Mutational analysis of a minibinder against the plasmid transfer protein TraA

The starting design was a 72-residue helical minibinder that lay against a helical face of TraA, a plasmid transfer protein from Yinghuangia. All structures and outcomes here were computed from a model of the interface, and none was measured.

Target sequence: MSHAESGTDRAPLSFWRKSLMTRRSLGNARQILTDPEFLNPESIRTYTNAGRELLRDVSVDLAVGSELLRAVLKEIPVVGSNMPGGSRVRAFTIARHIDIAAEDAKSAAARMAQCYAAFLKHFAPELEAAGHKKPVPKFTFA

Starting design: SYIDELRDFMTDEDLDDMLDVKERDTGGAEAVAEIREIMKSLTEDQELEVALLLADVDMDAPDVLDAVRRSA

Predicted complex (target, then binder):
């Protein structure tokens, strides 16, 4: 598996780098989400962050896909009609379902962040008690 | 502290999206708009407290607004 440098718009290098980062991020997050081990607050953070980042990346990818689909479909003439703009309205109507899916993924990412925030809120006493335990001398130096 | 951890985890995009989620879940578009306006004058720690209120599934948007007003 190769990595490409982020580039400018003069070559597909920026596309290569974004594609590689998206593929890696999706693979890593998928692995974390598939087999979670909830052992400590950090494992919960890792899980919720993985879900948040995956869903945000999916949202961006879907938004781009929607625009690409719209661009392709608007060039196809409507059979049996000579009215201009019919292809564009049809293309928009179809592609907006993916725009909505992108918004849904964005909302799902926010819910992952809410889960971690809720954990921190509800377990604040336990987290503070764990911070006061005697086996944390390096924290007392801080 | 859990506030320091929340600060390290939470982004401005999260806060914005959480407001949208609360509106989608409970309605109250006017209450959400007012919360957004108040948030412009809040400190970062106060914004994190708003995030915690938004994460409470038992609070609708007007409930969150009332709590924000009591804190502000």

On binder helix 1, Tyr2 and Leu6 covered the target's Ala117, Leu120 and Ala124, while Phe9 sat among Arg45, Asn49, Arg52, Ala113 and Tyr116. Binder Glu5 and Asp8 formed salt bridges with target Arg45. Helix 2 ran its acidic Glu13, Asp14, Asp17 and Asp25 past the target's Arg52, Arg56, Lys106 and Arg111. From helix 4, Leu52 and Ala55 reached the target's Gln114, Ala117 and Lys121. This design was the first template, and each variant was compared with the best design then available.

M18Q/L54K was expected to hurt binding severely. Binder Met18 had packed against target Ala113 and Gln114, which Leu54 only grazed. The variant could not be placed reliably on the target, perhaps because polar side chains had replaced nonpolar ones near Gln114.

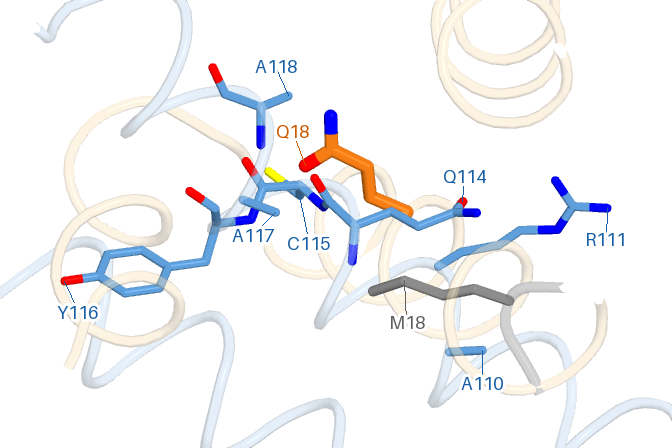
M18Q overlaid on the template's pose near target Ala110, Gln114 and Ala117, with the old side chain gray, the new one orange and target residues blue. Here and below, any dashes link polar atoms that lie close in one sampled model; the description keeps to bonds found in a majority of the models.

L6Y/V21H was also expected to do great harm. In the template, Leu6 rested on target Ala117 and Leu120, and Val21 on Ser107 and Arg111. No dependable complex emerged, and the larger, more polar rings may have fitted these close contacts poorly.

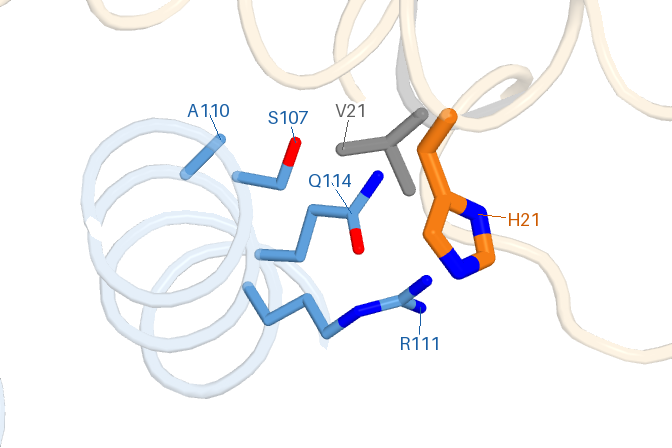
V21H overlaid on the template's pose beside target Ser107, Ala110, Arg111 and Gln114.

For E23A/L52K/A55G, the expected damage was large, and the binding mode became uncertain. Binder Glu23 had no stable contact, but Leu52 had packed against target Ala117 and Lys121, and Ala55 against Gln114. Lysine could be repelled by Lys121, while glycine removes a methyl group and tends to destabilize helices.

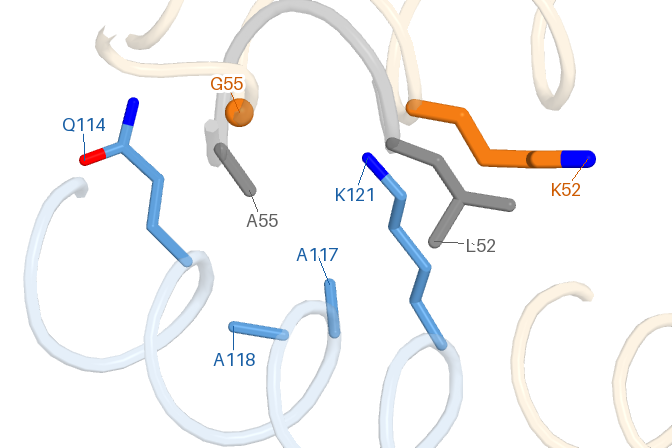
L52K/A55G with target Gln114, Ala117, Ala118 and Lys121.

Y2R/D25V was expected to hurt badly. It put a charge where binder Tyr2 had covered target Leu120 and Ala124, and removed the salt bridge from Asp25 to target Arg111. Without a trustworthy pose, the two effects could not be separated.

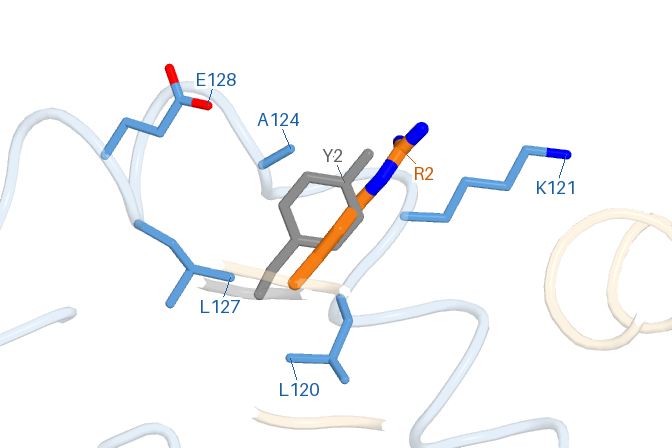
Y2R near target Leu120, Lys121, Ala124 and Glu128.

A steep loss of binding was expected from E5V/F9W, which had no well-defined placement. Valine could reproduce neither binder Glu5's salt bridge to target Arg45 nor its hydrogen bond to Tyr116. Tryptophan may also have been too bulky for the site that Phe9 filled.

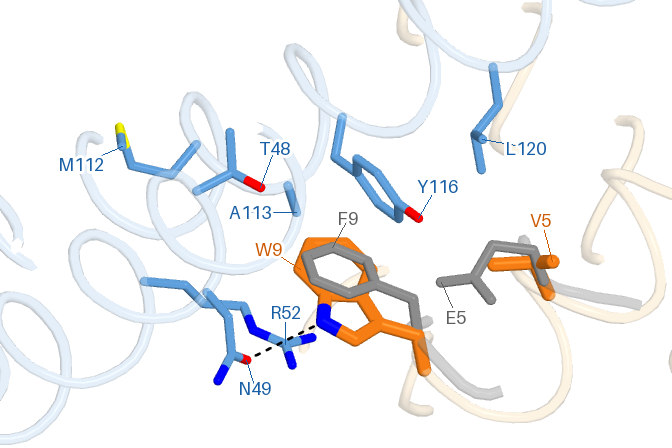
E5V/F9W with target Asn49, Arg52, Tyr116 and Leu120.

D14E/D17N/L54K was expected to hurt greatly. Binder Asp14 had bridged target Arg52 and Arg56, and Asp17 had paired with Lys106. The mutations lengthened one acid, neutralized the other and added a lysine, plausibly a poor match for this basic surface. The pose was left unresolved.

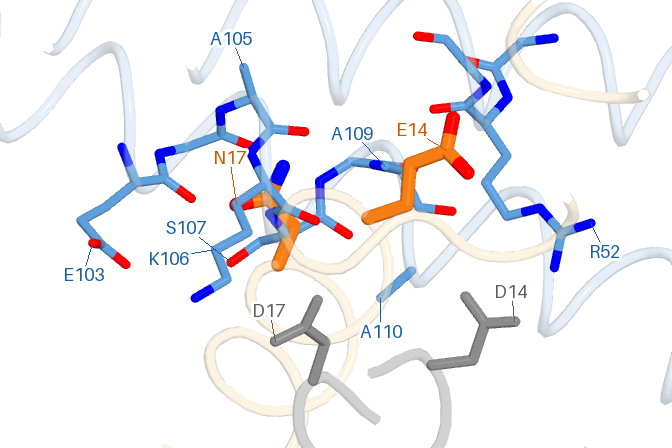
D14E/D17N overlaid on the template's pose near target Arg52, Lys106 and Ala110.

With D17W/R24T, binding was expected to suffer heavily, and no credible complex formed. The binder gave up the charges that paired Asp17 with target Lys106 and Arg24 with target Asp104. Arg24 had also hydrogen-bonded to Ser107, probably beyond a threonine's reach.

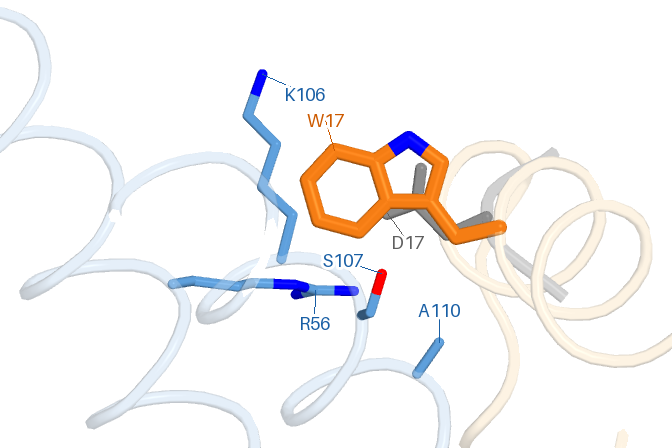
D17W beside target Arg56, Lys106, Ser107 and Ala110.

Y2L/D14W/L54T was expected to be very harmful and gave no reliable pose. Binder Asp14 had been tucked against target Arg52 and Ala113, where tryptophan would add bulk and forfeit the salt bridges. That seemed a likelier cause than the mutations at binder Tyr2 or the marginal Leu54.

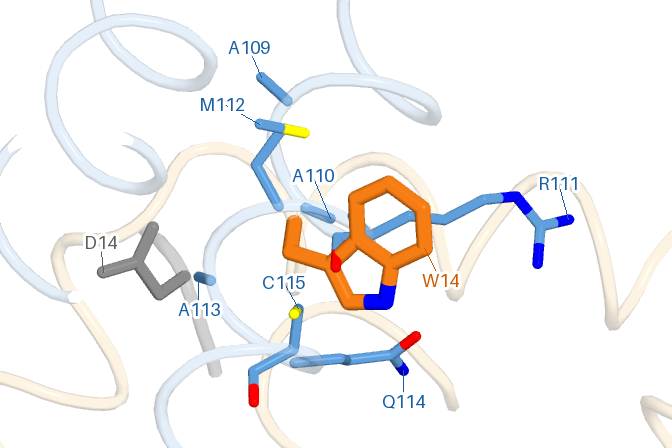
D14W overlaid on the template's pose near target Ala110, Ala113 and Gln114.

E13R/D17R was expected to hurt, although the binder stayed docked. Binder Glu13 had formed a salt bridge with target Arg56, which Arg13 hardly reached. Binder Arg17 found a new partner in target Glu103 and packed on Ser107 and Ala110, but its positive charge lay close to Lys106. The new pairing apparently did not repay the lost ones.

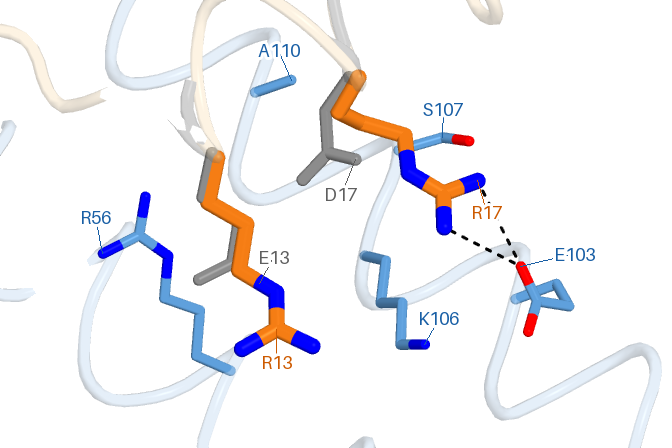
E13R/D17R with target Arg56, Glu103, Lys106 and Ala110.

L42F/L52F was expected to help, and both mutations entered the template. Binder Phe52 kept the leucine's contacts with target Ala117 and Lys121, perhaps covering them more fully with its ring. Position 42, in a binder loop, had no lasting target contact before or after. Elsewhere, binder Asp8 and Leu54 gained backbone hydrogen bonds with target Arg45 and Gln114, respectively, and Phe9 reached Thr48, while Glu5 lost touch with Tyr116. Neither mutation could be credited alone.

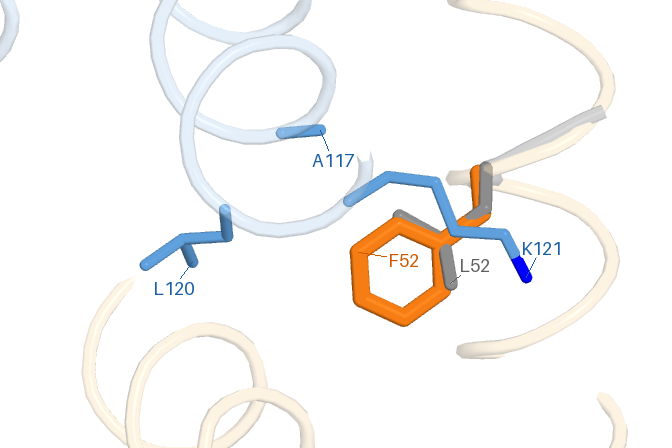
L52F against target Ala117, Leu120 and Lys121.

Y2A/R24K/E47I was expected to make little difference, so the template was retained. Binder Ala2 still touched target Leu120 and Ala124, suggesting that the tyrosine ring was dispensable. Lys24 kept the salt bridge to target Asp104 but lost the hydrogen bond to Ser107. Binder position 47 remained off the interface, and Ala55 gained contact with target Ala117.

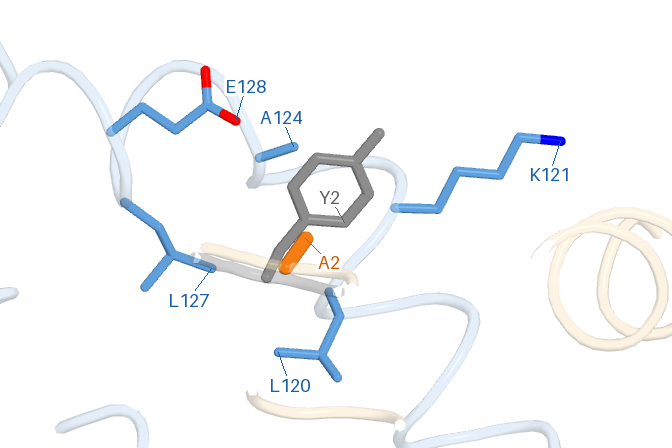
Y2A near target Leu120, Lys121 and Ala124.

F9L/F52L was expected to hurt sharply, leaving the binder without a settled position. Leucine at binder position 52 had supported docking in the starting design, so suspicion fell mainly on position 9. There, leucine may have been unable to match the ring's broad contact with target residues including Arg45, Arg52 and Tyr116.

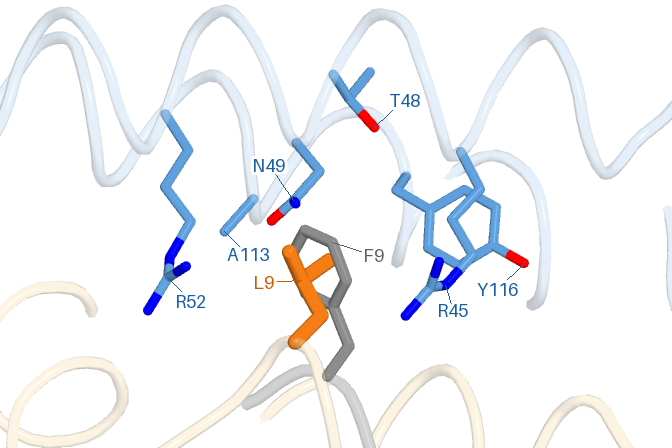
F9L among target Arg45, Thr48, Asn49, Arg52, Ala113 and Tyr116.

Major harm was expected from L6I/M10D/D17N, for which no convincing pose was found. Binder Asp17 paired with both target Arg56 and Lys106 in this template, and asparagine removed its charge. Isoleucine altered the shape presented to target Ala117 and Leu120, while Asp10 put a charge where methionine had skimmed Arg52 and Ala113.

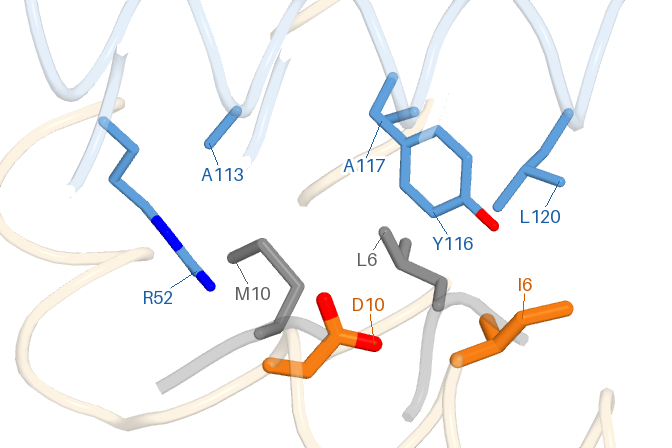
L6I/M10D overlaid on the template's pose near target Arg52, Ala113, Ala117 and Leu120.

Y2W/E13Q/D25Q was expected to hurt substantially. The glutamines neutralized the binder's partners for target Arg56 and Arg111, and tryptophan enlarged the side chain over Leu120 and Ala124. The complex was too uncertain to interpret, though lost charge pairing was a plausible cause.

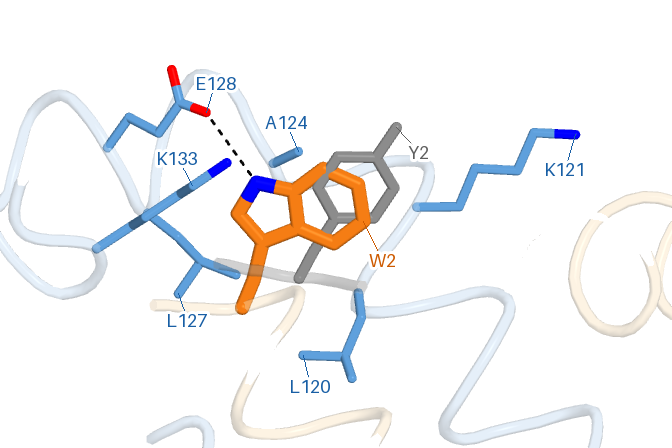
Y2W near target Leu120, Ala124, Leu127 and Glu128.

D17E/E49R was expected to weaken binding. Binder Glu17 kept the salt bridge to target Arg56 and still packed against Lys106, but no longer paired with its charge. The shorter aspartate may have been better placed to serve both. Binder position 49 made no consistent contact, although its charge reversal could have mattered near a basic target.

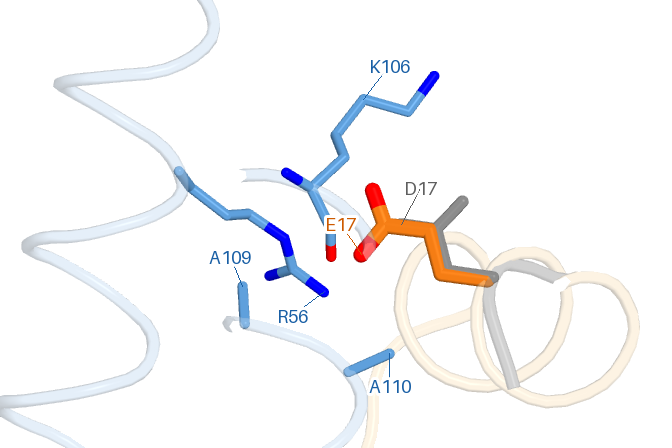
D17E with target Arg56, Lys106, Ala109 and Ala110.

F9Y/R24K/D25G was expected to hurt markedly, despite remaining docked. Binder Tyr9 kept most of the phenylalanine's packing and added hydrogen bonds to target Thr48 and the Asn49 backbone, while Glu5 regained its bond to Tyr116. However, binder Gly25 lost the salt bridge to target Arg111, and Lys24 bonded to Ser107 without pairing with Asp104. Loosening at this end of helix 2 may explain the result, but a cost of burying the tyrosine hydroxyl could not be excluded.

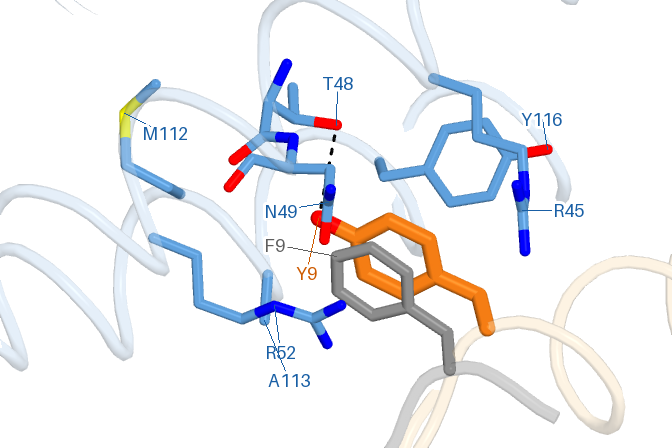
F9Y among target Arg45, Thr48, Asn49, Arg52 and Tyr116.

For F9R/E13L/F52D, the expected harm was severe, and docking was unreliable. Binder Arg9 would have faced target Arg45 and Arg52, and Leu13 could not pair with Arg56. Aspartate at binder position 52 removed the ring that had covered target Ala117 and Lys121.

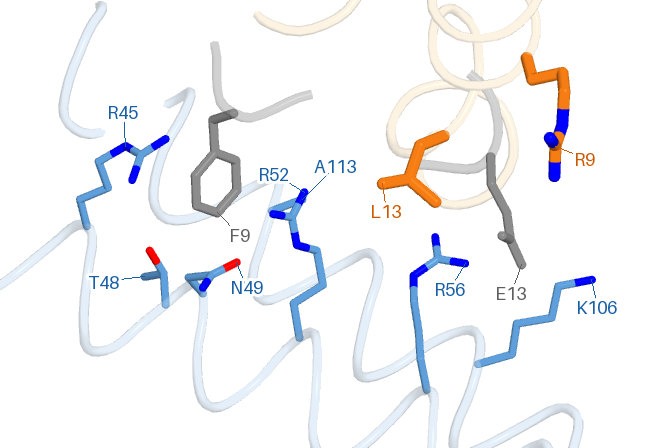
F9R/E13L overlaid on the template's pose near target Arg45, Arg52 and Arg56.

D8F/F9L/D17E was expected to hurt a great deal and yielded no clear binding mode. Binder Glu17 had previously been compatible with docking, which pointed toward helix 1. There the variant lost both the acid beside target Arg45 and the Phe9 ring against Arg52 and Tyr116.

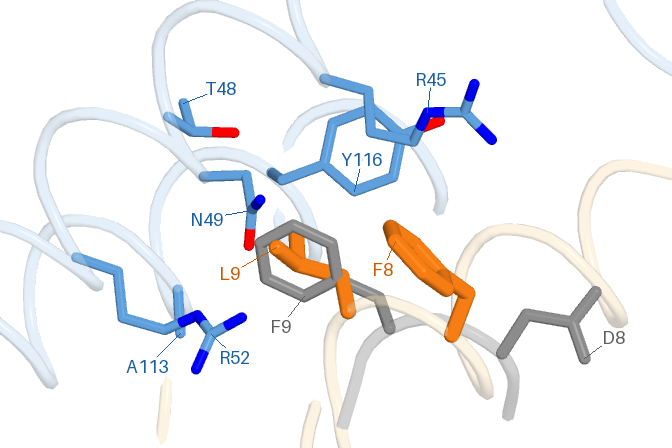
D8F/F9L with target Arg45, Asn49, Arg52 and Tyr116.

Y2A/M10L/R24K was expected to help and became the template. As before, binder Ala2 stayed against target Leu120 and Ala124, and Lys24 paired with Asp104 while losing Ser107. Leu10, like the methionine, only brushed target Arg52 and Ala113. Comparison with the neutral Y2A/R24K/E47I suggested a benefit from M10L or from keeping Glu47, but the contacts did not explain it.

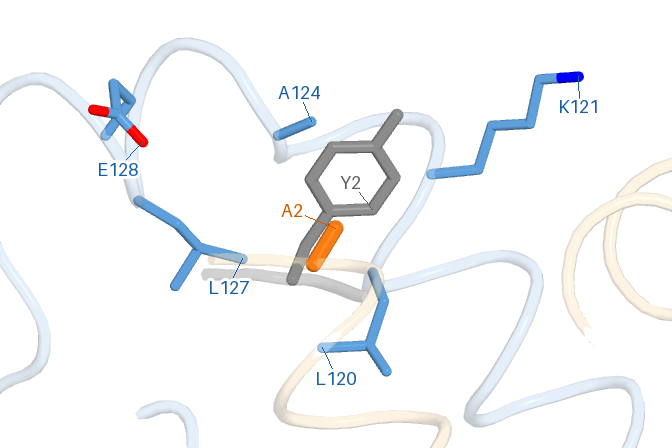
Y2A beside target Leu120, Ala124 and Leu127.

The best design overall therefore carried Y2A/M10L/R24K/L42F/L52F. It had a confidently modelled interface and was predicted to bind better than the starting design.

Final design: SAIDELRDFLTDEDLDDMLDVKEKDTGGAEAVAEIREIMKSFTEDQELEVAFLLADVDMDAPDVLDAVRRSA

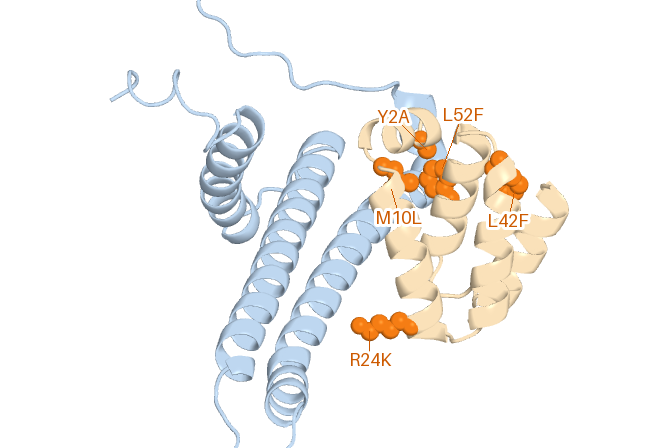
The final complex, with the target pale blue, the binder pale orange and side chains that differ from the start as orange spheres.

Because mutations always came in groups, preferences at single positions remain inferences. The predictions favored a binder that paired acids with TraA's basic residues: Asp8 with target Arg45, Asp14 with Arg52 and Arg56, Asp17 with Arg56 and Lys106, and Asp25 with Arg111, with Glu13 also lying against Arg56. A positive side chain at binder position 24, arginine or lysine, suited target Asp104.

For packing, the predictions favored phenylalanine at binder position 9, among target Arg45, Arg52 and Tyr116, and at position 52, over target Ala117 and Lys121. Binder Leu6, Met18, Val21 and Ala55 supplied the remaining close nonpolar contacts, while alanine sufficed at position 2 and leucine was accommodated at 10. The changes to avoid, by these predictions, were replacing Phe9, neutralizing, reversing or lengthening the helix 2 acids, and putting charges or bulky polar rings into the nonpolar contacts.